Refining a nanobody against a BSD domain-containing protein

The target is a BSD domain-containing protein from Candidatus Campbellbacteria, or possibly one domain of it. Its site is mostly helical and mixes hydrophobic side chains with charged ones.

Target sequence: MKKQMTEIKIKNFLDDIKISHDAKDFWTRIAGKLSPEEIEAFIILKKENPQDLVRAIEILMRREKALLGKDTKTLKEIFEEEKNMFKDLI

Starting nanobody: QVQLQESGGGLVQAGGSLRLSCAASGHIEIINGIGWFRQAPGKEREFVGAIRLFLSVTSYADSVKDRFTISRDNAKNTVYLEMNNLKPEDTAVYYCAASDEVVFDPGDPEEYDYWGQGTQVTVSS

Folding the sequences together gives this model.
Amino acid sequence: MKKQMTEIKIKNFLDDIKISHDAKDFWTRIAGKLSPEEIEAFIILKKENPQDLVRAIEILMRREKALLGKDTKTLKEIFEEEKNMFKDLI
Amino acid sequence: QVQLQESGGGLVQAGGSLRLSCAASGHIEIINGIGWFRQAPGKEREFVGAIRLFLSVTSYADSVKDRFTISRDNAKNTVYLEMNNLKPEDTAVYYCAASDEVVFDPGDPEEYDYWGQGTQVTVSS
């Protein structure tokens, strides 16, 4: 029951956010698999800066695509981007 | 082709602290999360805690929550397990493990494809 309510709230999470159609589709696919700690992290990002939420979701999309395609060069680029992103937030 | 190396284990008195390190090498760009597991003699391997490298999201087993902290050093490609207020029950071989899944259950050892050799932690009374 609580899990079902959380999943419904997470599905609508991006309804008031300007983000690409592809990103909304990605979110719909992965949202049910997020841990409670990950859900809380995304909620905090949305509250503090919606642009950081957009960037976070798009990084995950690029990482998934690069992993599936075994694109080592792109994975290394994403790895460096994540360092810079976390550097500013930490 | 990811290699993990734990270090920092040893003998410590109850109430003491230790910091374990998990250094990653090889194709580290594929790693999405690092988990810590432990196995005491005669027991099954149990989840201790994990960090999702994306946003550095951490999770912990209830038995170690508030005593153990996971952190990372991106420059060294190393994840740490800081263990405080250690108890004899914490005595075990500690393993770090890595997952290349974008989303995974951090508490499930089958979600981790890469494992270190383990480091012994012994907590005396």
């Amino acid at each position: 029951m609580k899990k079902q309510m959380t999943e419904i709230k997470i599905k609508n999470f991006l309804d008031d956010i300007k983000i690409s159609h592809d990103a909304k589709d990605f979110w719909t696919r992965i949202a049910g698999k997020l841990s409670p700690e990950e859900i809380e992290a995304f909620i905090i990002l949305k509250k503090e800066n919606p642009q950081d939420l957009v960037r976070a979701i798009e990084i995950l999309m690029r990482r998934e695509k690069a992993l599936l395609g075994k694109d080592t060069k792109t994975l290394k680029e994403i790895f460096e981007e994540e360092k810079n992103m976390f550097k500013d937030l930490i | 082709q990811v290699q993990l190396q734990e270090s920092g284990g040893g003998l410590v008195q109850a109430g003491g602290s230790l910091r374990l390190s998990c250094a990653a090498s090889g194709h580290i760009e594929i790693i999405n999360g690092i988990g810590w597991f432990r196995q005491a003699p005669g027991k099954e391997r149990e989840f201790v805690g994990a960090i999702r490298l994306f946003l550095s999201v951490t999770s912990y087993a209830d038995s170690v929550k508030d005593r153990f902290t996971i952190s990372r050093d991106n420059a060294k490609n190393t994840v740490y397990l800081e263990m405080n207020n250690l108890k004899p029950e914490d005595t075990a071989v500690y393993y770090c493990a890595a997952s290349d899944e974008v989303v995974f259950d951090p508490g499930d050892p089958e979600e981790y494809d890469y494992w270190g050799q383990g480091t012994q932690v012994t907590v005396s009374s």

All structures and effects described here are computed, and none has been confirmed by experiment. Each step mutates the template, meaning the best design so far. Numbering is sequential along each chain, and residues belong to the nanobody unless identified as the target's.

Step 1 combines L55→G and S59→F in CDR2 with V102→L in CDR3. L55 rests against target L45 and F86, S59 against target E37, and V102 against target L60, R63 and E64. The combination appears to impair predicted binding severely. No reliable pose emerges, so lost leucine packing is only a possible cause.

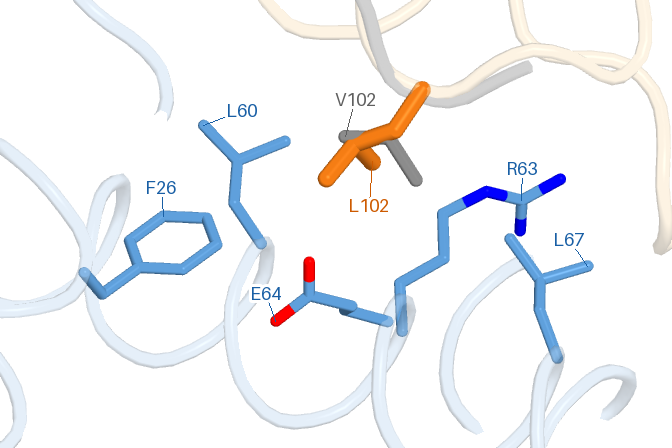
V102→L near target L60, R63 and E64, with the old side chain gray, the new one orange and target residues blue. The close-ups each come from a single predicted structure, whose polar contacts are dashed; a bond that most other predictions lack is treated as absent in the text.

Step 2 makes N32→W in CDR1, replacing a hydrogen-bond partner of target R63. When it is modeled, the complex is essentially unaffected, and the template stays. Tryptophan lies against target L60, R63 and I78, so new packing may offset the lost bond.

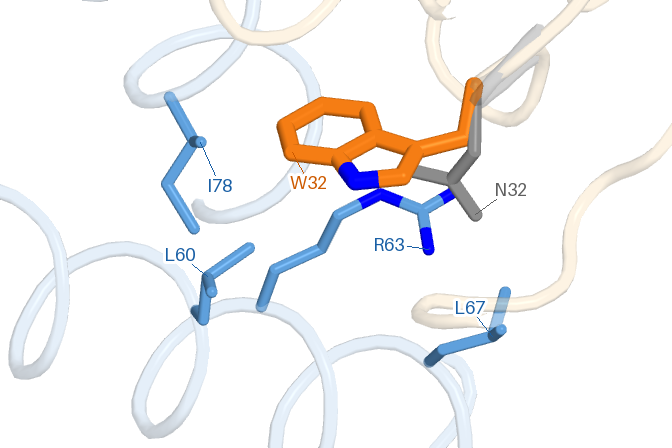
N32→W with target L60, R63 and I78.

Step 3 combines I31→L, F54→V and L55→W. I31 grazes target R63, F54 contacts target A56, I59, L60 and E82, and L55 meets target L45 and F86. The variant is a worse predicted binder than the template. The L31 backbone bonds to target R63 and W55 reaches target F42, A56 and F86, but V54 retains only target L60. Redistributing bulk may spoil the fit to this hydrophobic patch.

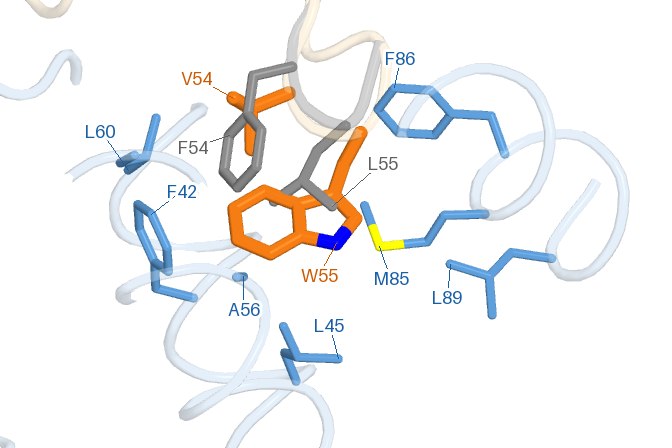
F54→V and L55→W among target F42, L45, A56, L60 and F86.

Step 4 pairs I30→E with D100→V. I30 leans on target L67, which D100 only brushes. The pair appears to have no real effect on predicted binding and is not kept. E30 preserves the packing and hydrogen-bonds to target R63 through its backbone, evidently with little net gain.

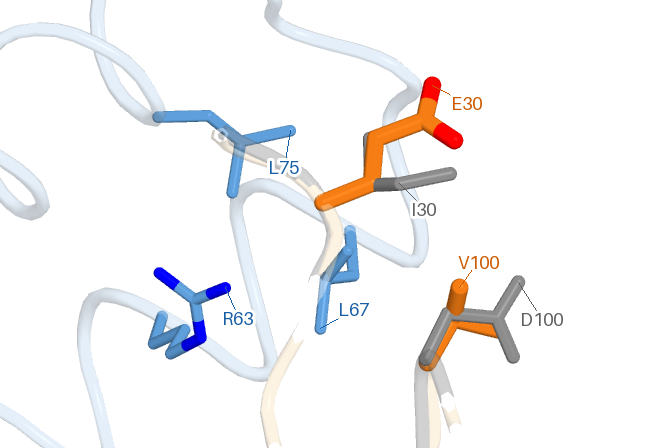
I30→E and D100→V near target R63, L67 and L75.

Step 5 makes L55→G, S56→G and V102→Y. L55 contacts target L45 and F86, S56 skims that same phenylalanine, and V102 meets target L60, R63 and E64. The modeled complex is greatly destabilized and has no dependable pose. Adjacent glycines may loosen CDR2, although the tyrosine could also contribute.

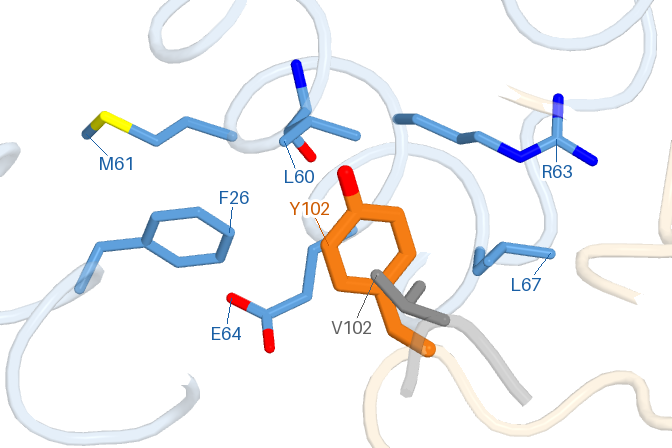
V102→Y beside target F26, L60, R63 and E64.

Step 6 makes F54→L, replacing the ring that lies against target A56, I59, L60 and E82. The variant is a better predicted binder and becomes the template. L54 contacts target A56, L60, E82 and F86, while L55 gains target F42. Leucine probably fits this patch more comfortably than the rigid ring, while reaching farther than valine.

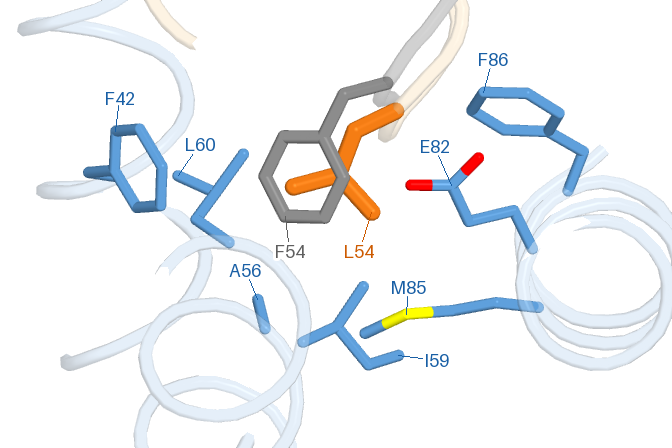
F54→L among target A56, I59, L60, E82 and F86.

Step 7 pairs L53→F with P106→L. L53 has no lasting contact, and P106 sits against target S35. The pair appears to improve predicted binding, and both mutations are carried forward. F53 finds no steady partner, and L106 only grazes target S35 and E38. S59 gains hydrogen bonds to target S35 and E37, while I30 and N32 lose theirs to target R63. These exchanges do not clearly explain the gain.

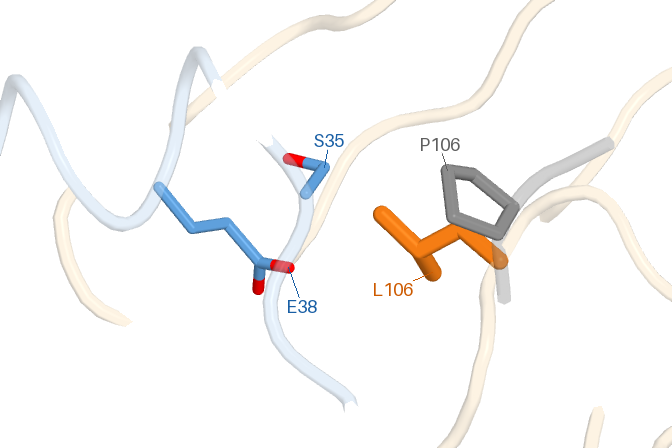
P106→L beside target S35 and E38.

Step 8 combines I30→V, L54→N and S59→H. I30 lightly touches target R63, L67 and L75, L54 rests on target L60, and S59 bonds to target S35 and E37. When these are modeled, the complex is destabilized. V30 gains a backbone bond to target R63, and H59 still bonds to target E37. N54 stays against target L60, where a polar amide is plausibly a poor substitute for leucine.

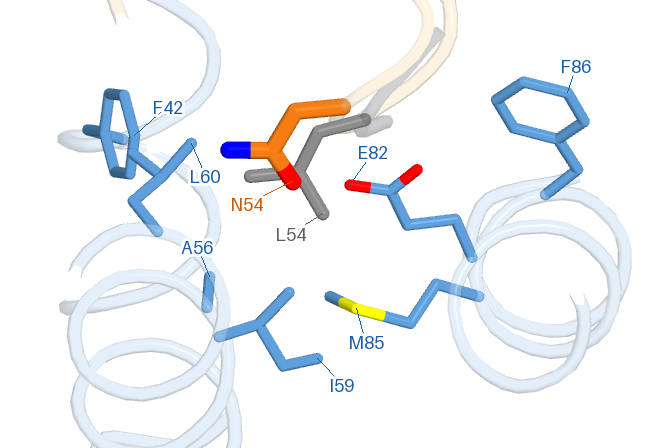
L54→N among target A56, L60 and F86.

Step 9 makes F53→L and S56→R. F53 has no steady contact, and S56 brushes target I90. The variant is predicted to bind less well than the template. L53 has no steady partner either, and R56 just reaches target K83. Either losing the ring or bringing like charges together could be responsible.

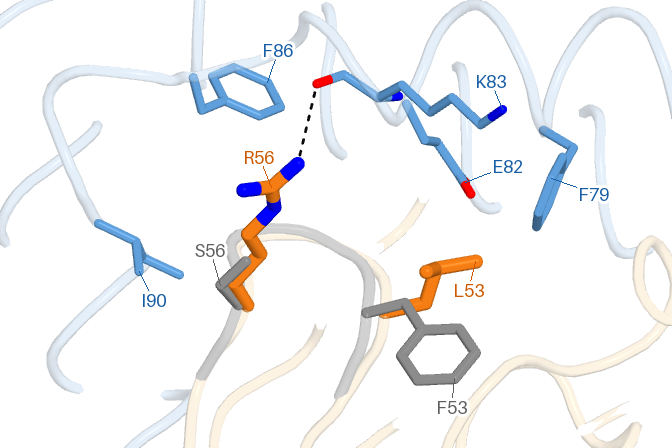
S56→R and F53→L near target F79, K83 and F86.

Step 10 combines I30→S, D100→V and F104→S. The old contacts are all light: I30 with target R63, L67 and L75, D100 with target L67, and F104 with target K33. The set appears to improve predicted binding and enters the template. The S30 and E101 backbones bond to target R63, F53 settles on target F79, and S56 on target F86. The loops may seat better, but no single mutation can be credited, and step 4 gained a similar bond at position 30 without benefit.

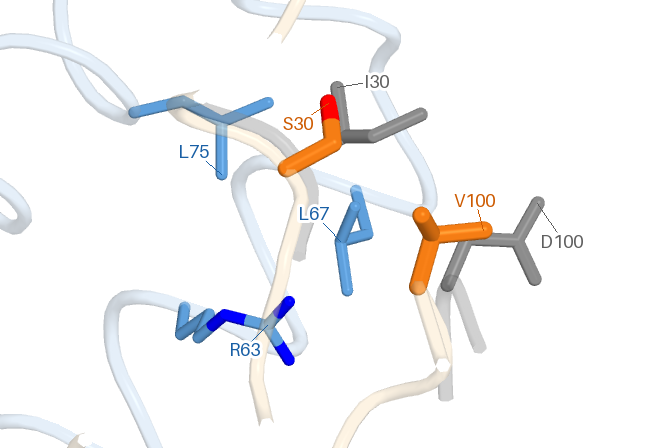
I30→S and D100→V near target R63, L67 and L75.

Step 11 pairs I28→T with V102→Y. I28 rests on target F79, while V102 contacts target F26, E64 and L67 and bonds through its backbone to target R63. The modeled complex is destabilized. Y102 forms hydrogen bonds to target R29 and E64, but the backbone bond disappears and T28 has no steady contact. The losses presumably outweigh the gains.

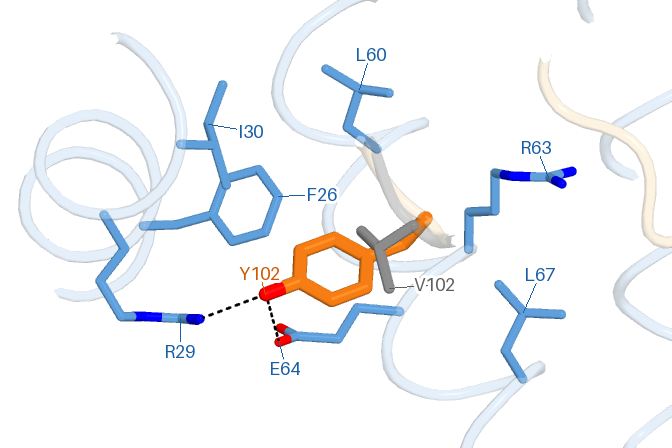
V102→Y with target F26, R29, R63 and E64.

Step 12 pairs N32→S with V102→Y. N32 grazes target R63, the backbone partner of V102. The variant is a worse predicted binder than the template. Y102 lies only against target L60, and both it and E101 lack their backbone bonds to target R63, suggesting that the large ring displaces CDR3.

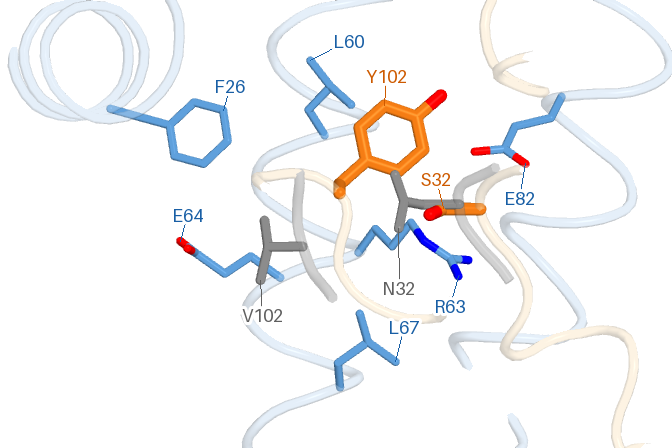
V102→Y and N32→S near target L60, R63 and L67.

Step 13 makes S56→G, removing a side chain that rests on target F86. The mutation appears to leave predicted binding about the same and is not kept. Glycine scarcely reaches the ring, while L55 gains target M85. This suggests that S56→G alone does not explain step 5.

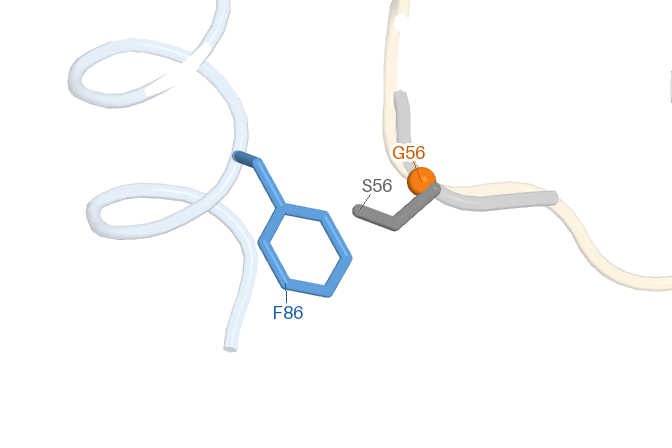
S56→G beside target F86.

Step 14 makes R52→W, replacing the CDR2 arginine that forms a salt bridge with target E38. When it is modeled, the complex is destabilized. Tryptophan spreads over target L34, E38, F42 and L60, but the bridge is lost, as is one between E111 and target K33. Extra packing apparently cannot replace the charge pairing.

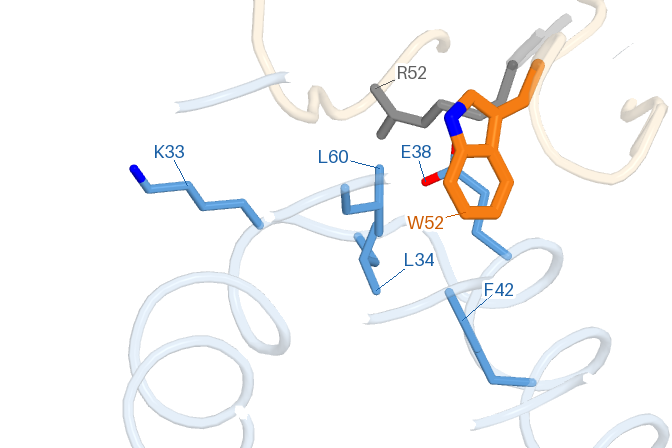
R52→W among target L34, E38, F42 and L60.

Step 15 pairs S56→G with P109→E. S56 contacts target F86, and P109 has no regular partner. The variant is predicted to bind about as well as the template, which stays. E109 makes no steady contact, and E111 loses its bridge to target K33, suggesting that this bridge is dispensable.

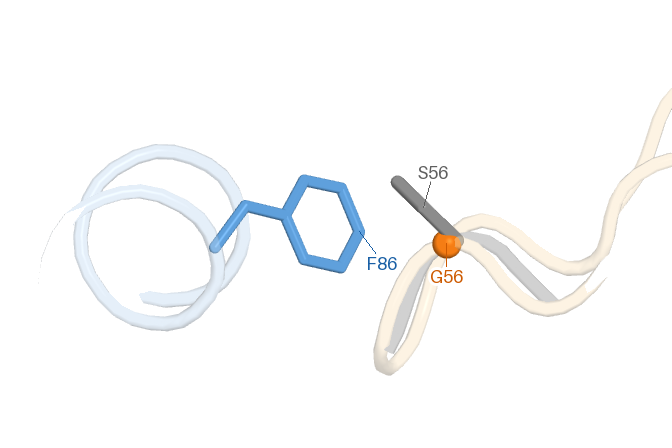
S56→G next to target F86.

Step 16 combines N32→T and R52→E. N32 brushes target R63, and R52 pairs with target E38. The mutations appear to impair predicted binding severely, leaving no trustworthy pose. Repulsion between E52 and target E38 is a likely cause, consistent with step 14, although T32 may contribute.

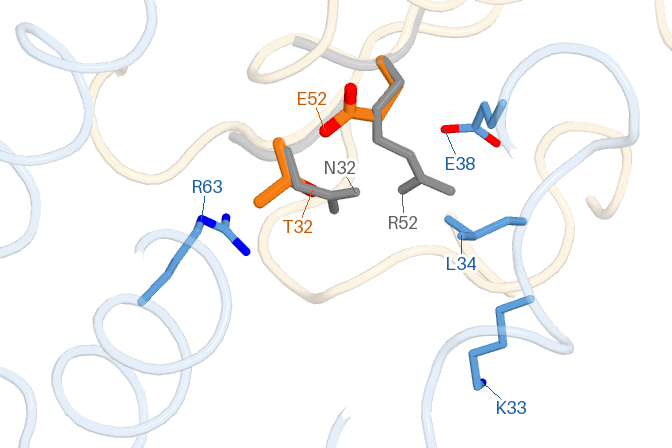
R52→E and N32→T, laid onto the template's pose, near target K33, E38 and R63.

Step 17 makes S56→N at the contact with target F86. The modeled complex is essentially unaffected, and the template stays. Asparagine keeps the contact, and the position seems tolerant of small residues.

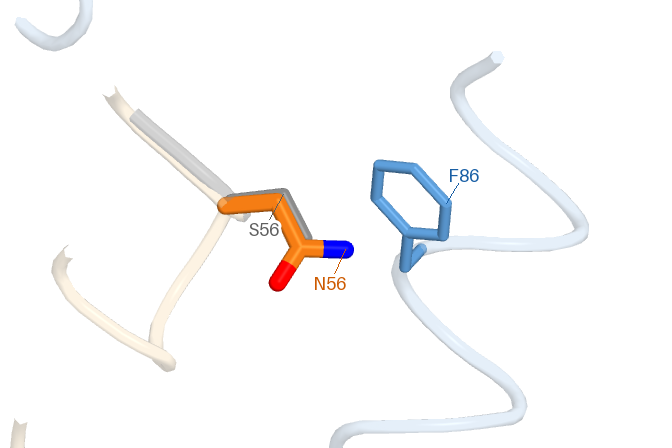
S56→N beside target F86.

Step 18 combines I28→T, N32→S and V102→Y. I28 lies on target F79, N32 skims target R63, and V102 bonds to that arginine amid target F26, E64 and L67. The variant is a worse predicted binder than the template. T28 hardly reaches target F79, Y102 leans on target L60 and R63, and the backbone bonds from positions 101 and 102 vanish. Tyrosine is again a suspect, though it is never tested alone.

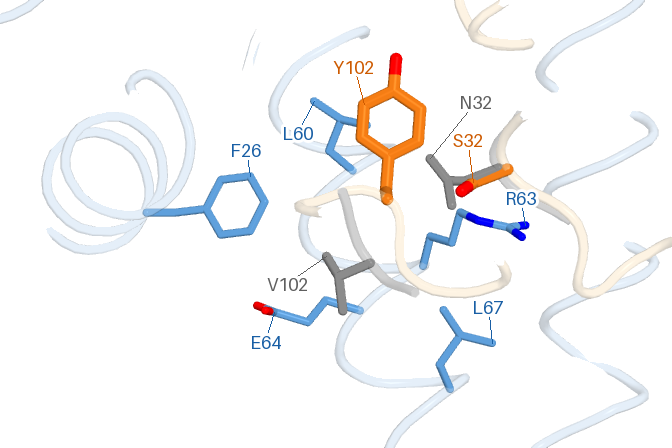
V102→Y and N32→S with target F26, L60 and R63.

The best design is the template from step 10, predicted to bind far better than the start and modeled with a confident interface. It carries I30→S, L53→F, F54→L, D100→V, F104→S and P106→L.

Final nanobody: QVQLQESGGGLVQAGGSLRLSCAASGHIESINGIGWFRQAPGKEREFVGAIRFLLSVTSYADSVKDRFTISRDNAKNTVYLEMNNLKPEDTAVYYCAASVEVVSDLGDPEEYDYWGQGTQVTVSS

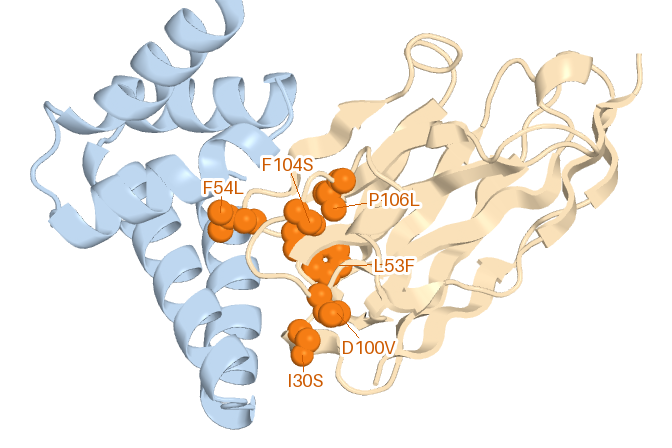
The final complex, with the target pale blue, the nanobody pale orange and side chains that differ from the start as orange spheres.

Against this target, the predictions favor a CDR2 that combines charge pairing with hydrophobic packing. Single mutations support arginine at 52, facing target E38, and leucine at 54, on target L60. Combined mutations suggest keeping leucine at 55 against target L45, and phenylalanine at 53 and isoleucine at 28 against target F79. They also favor a compact valine at 102, with the backbones of positions 30, 101 and 102 bonding to target R63.

Position 56 accepts serine, glycine or asparagine. The predictions disfavor tryptophan at 52 and, less certainly because other mutations accompany them, glutamate at 52, valine or asparagine at 54, glycine at 55 and tyrosine at 102. They reward matching charge and well-fitted hydrophobic side chains more than added bulk.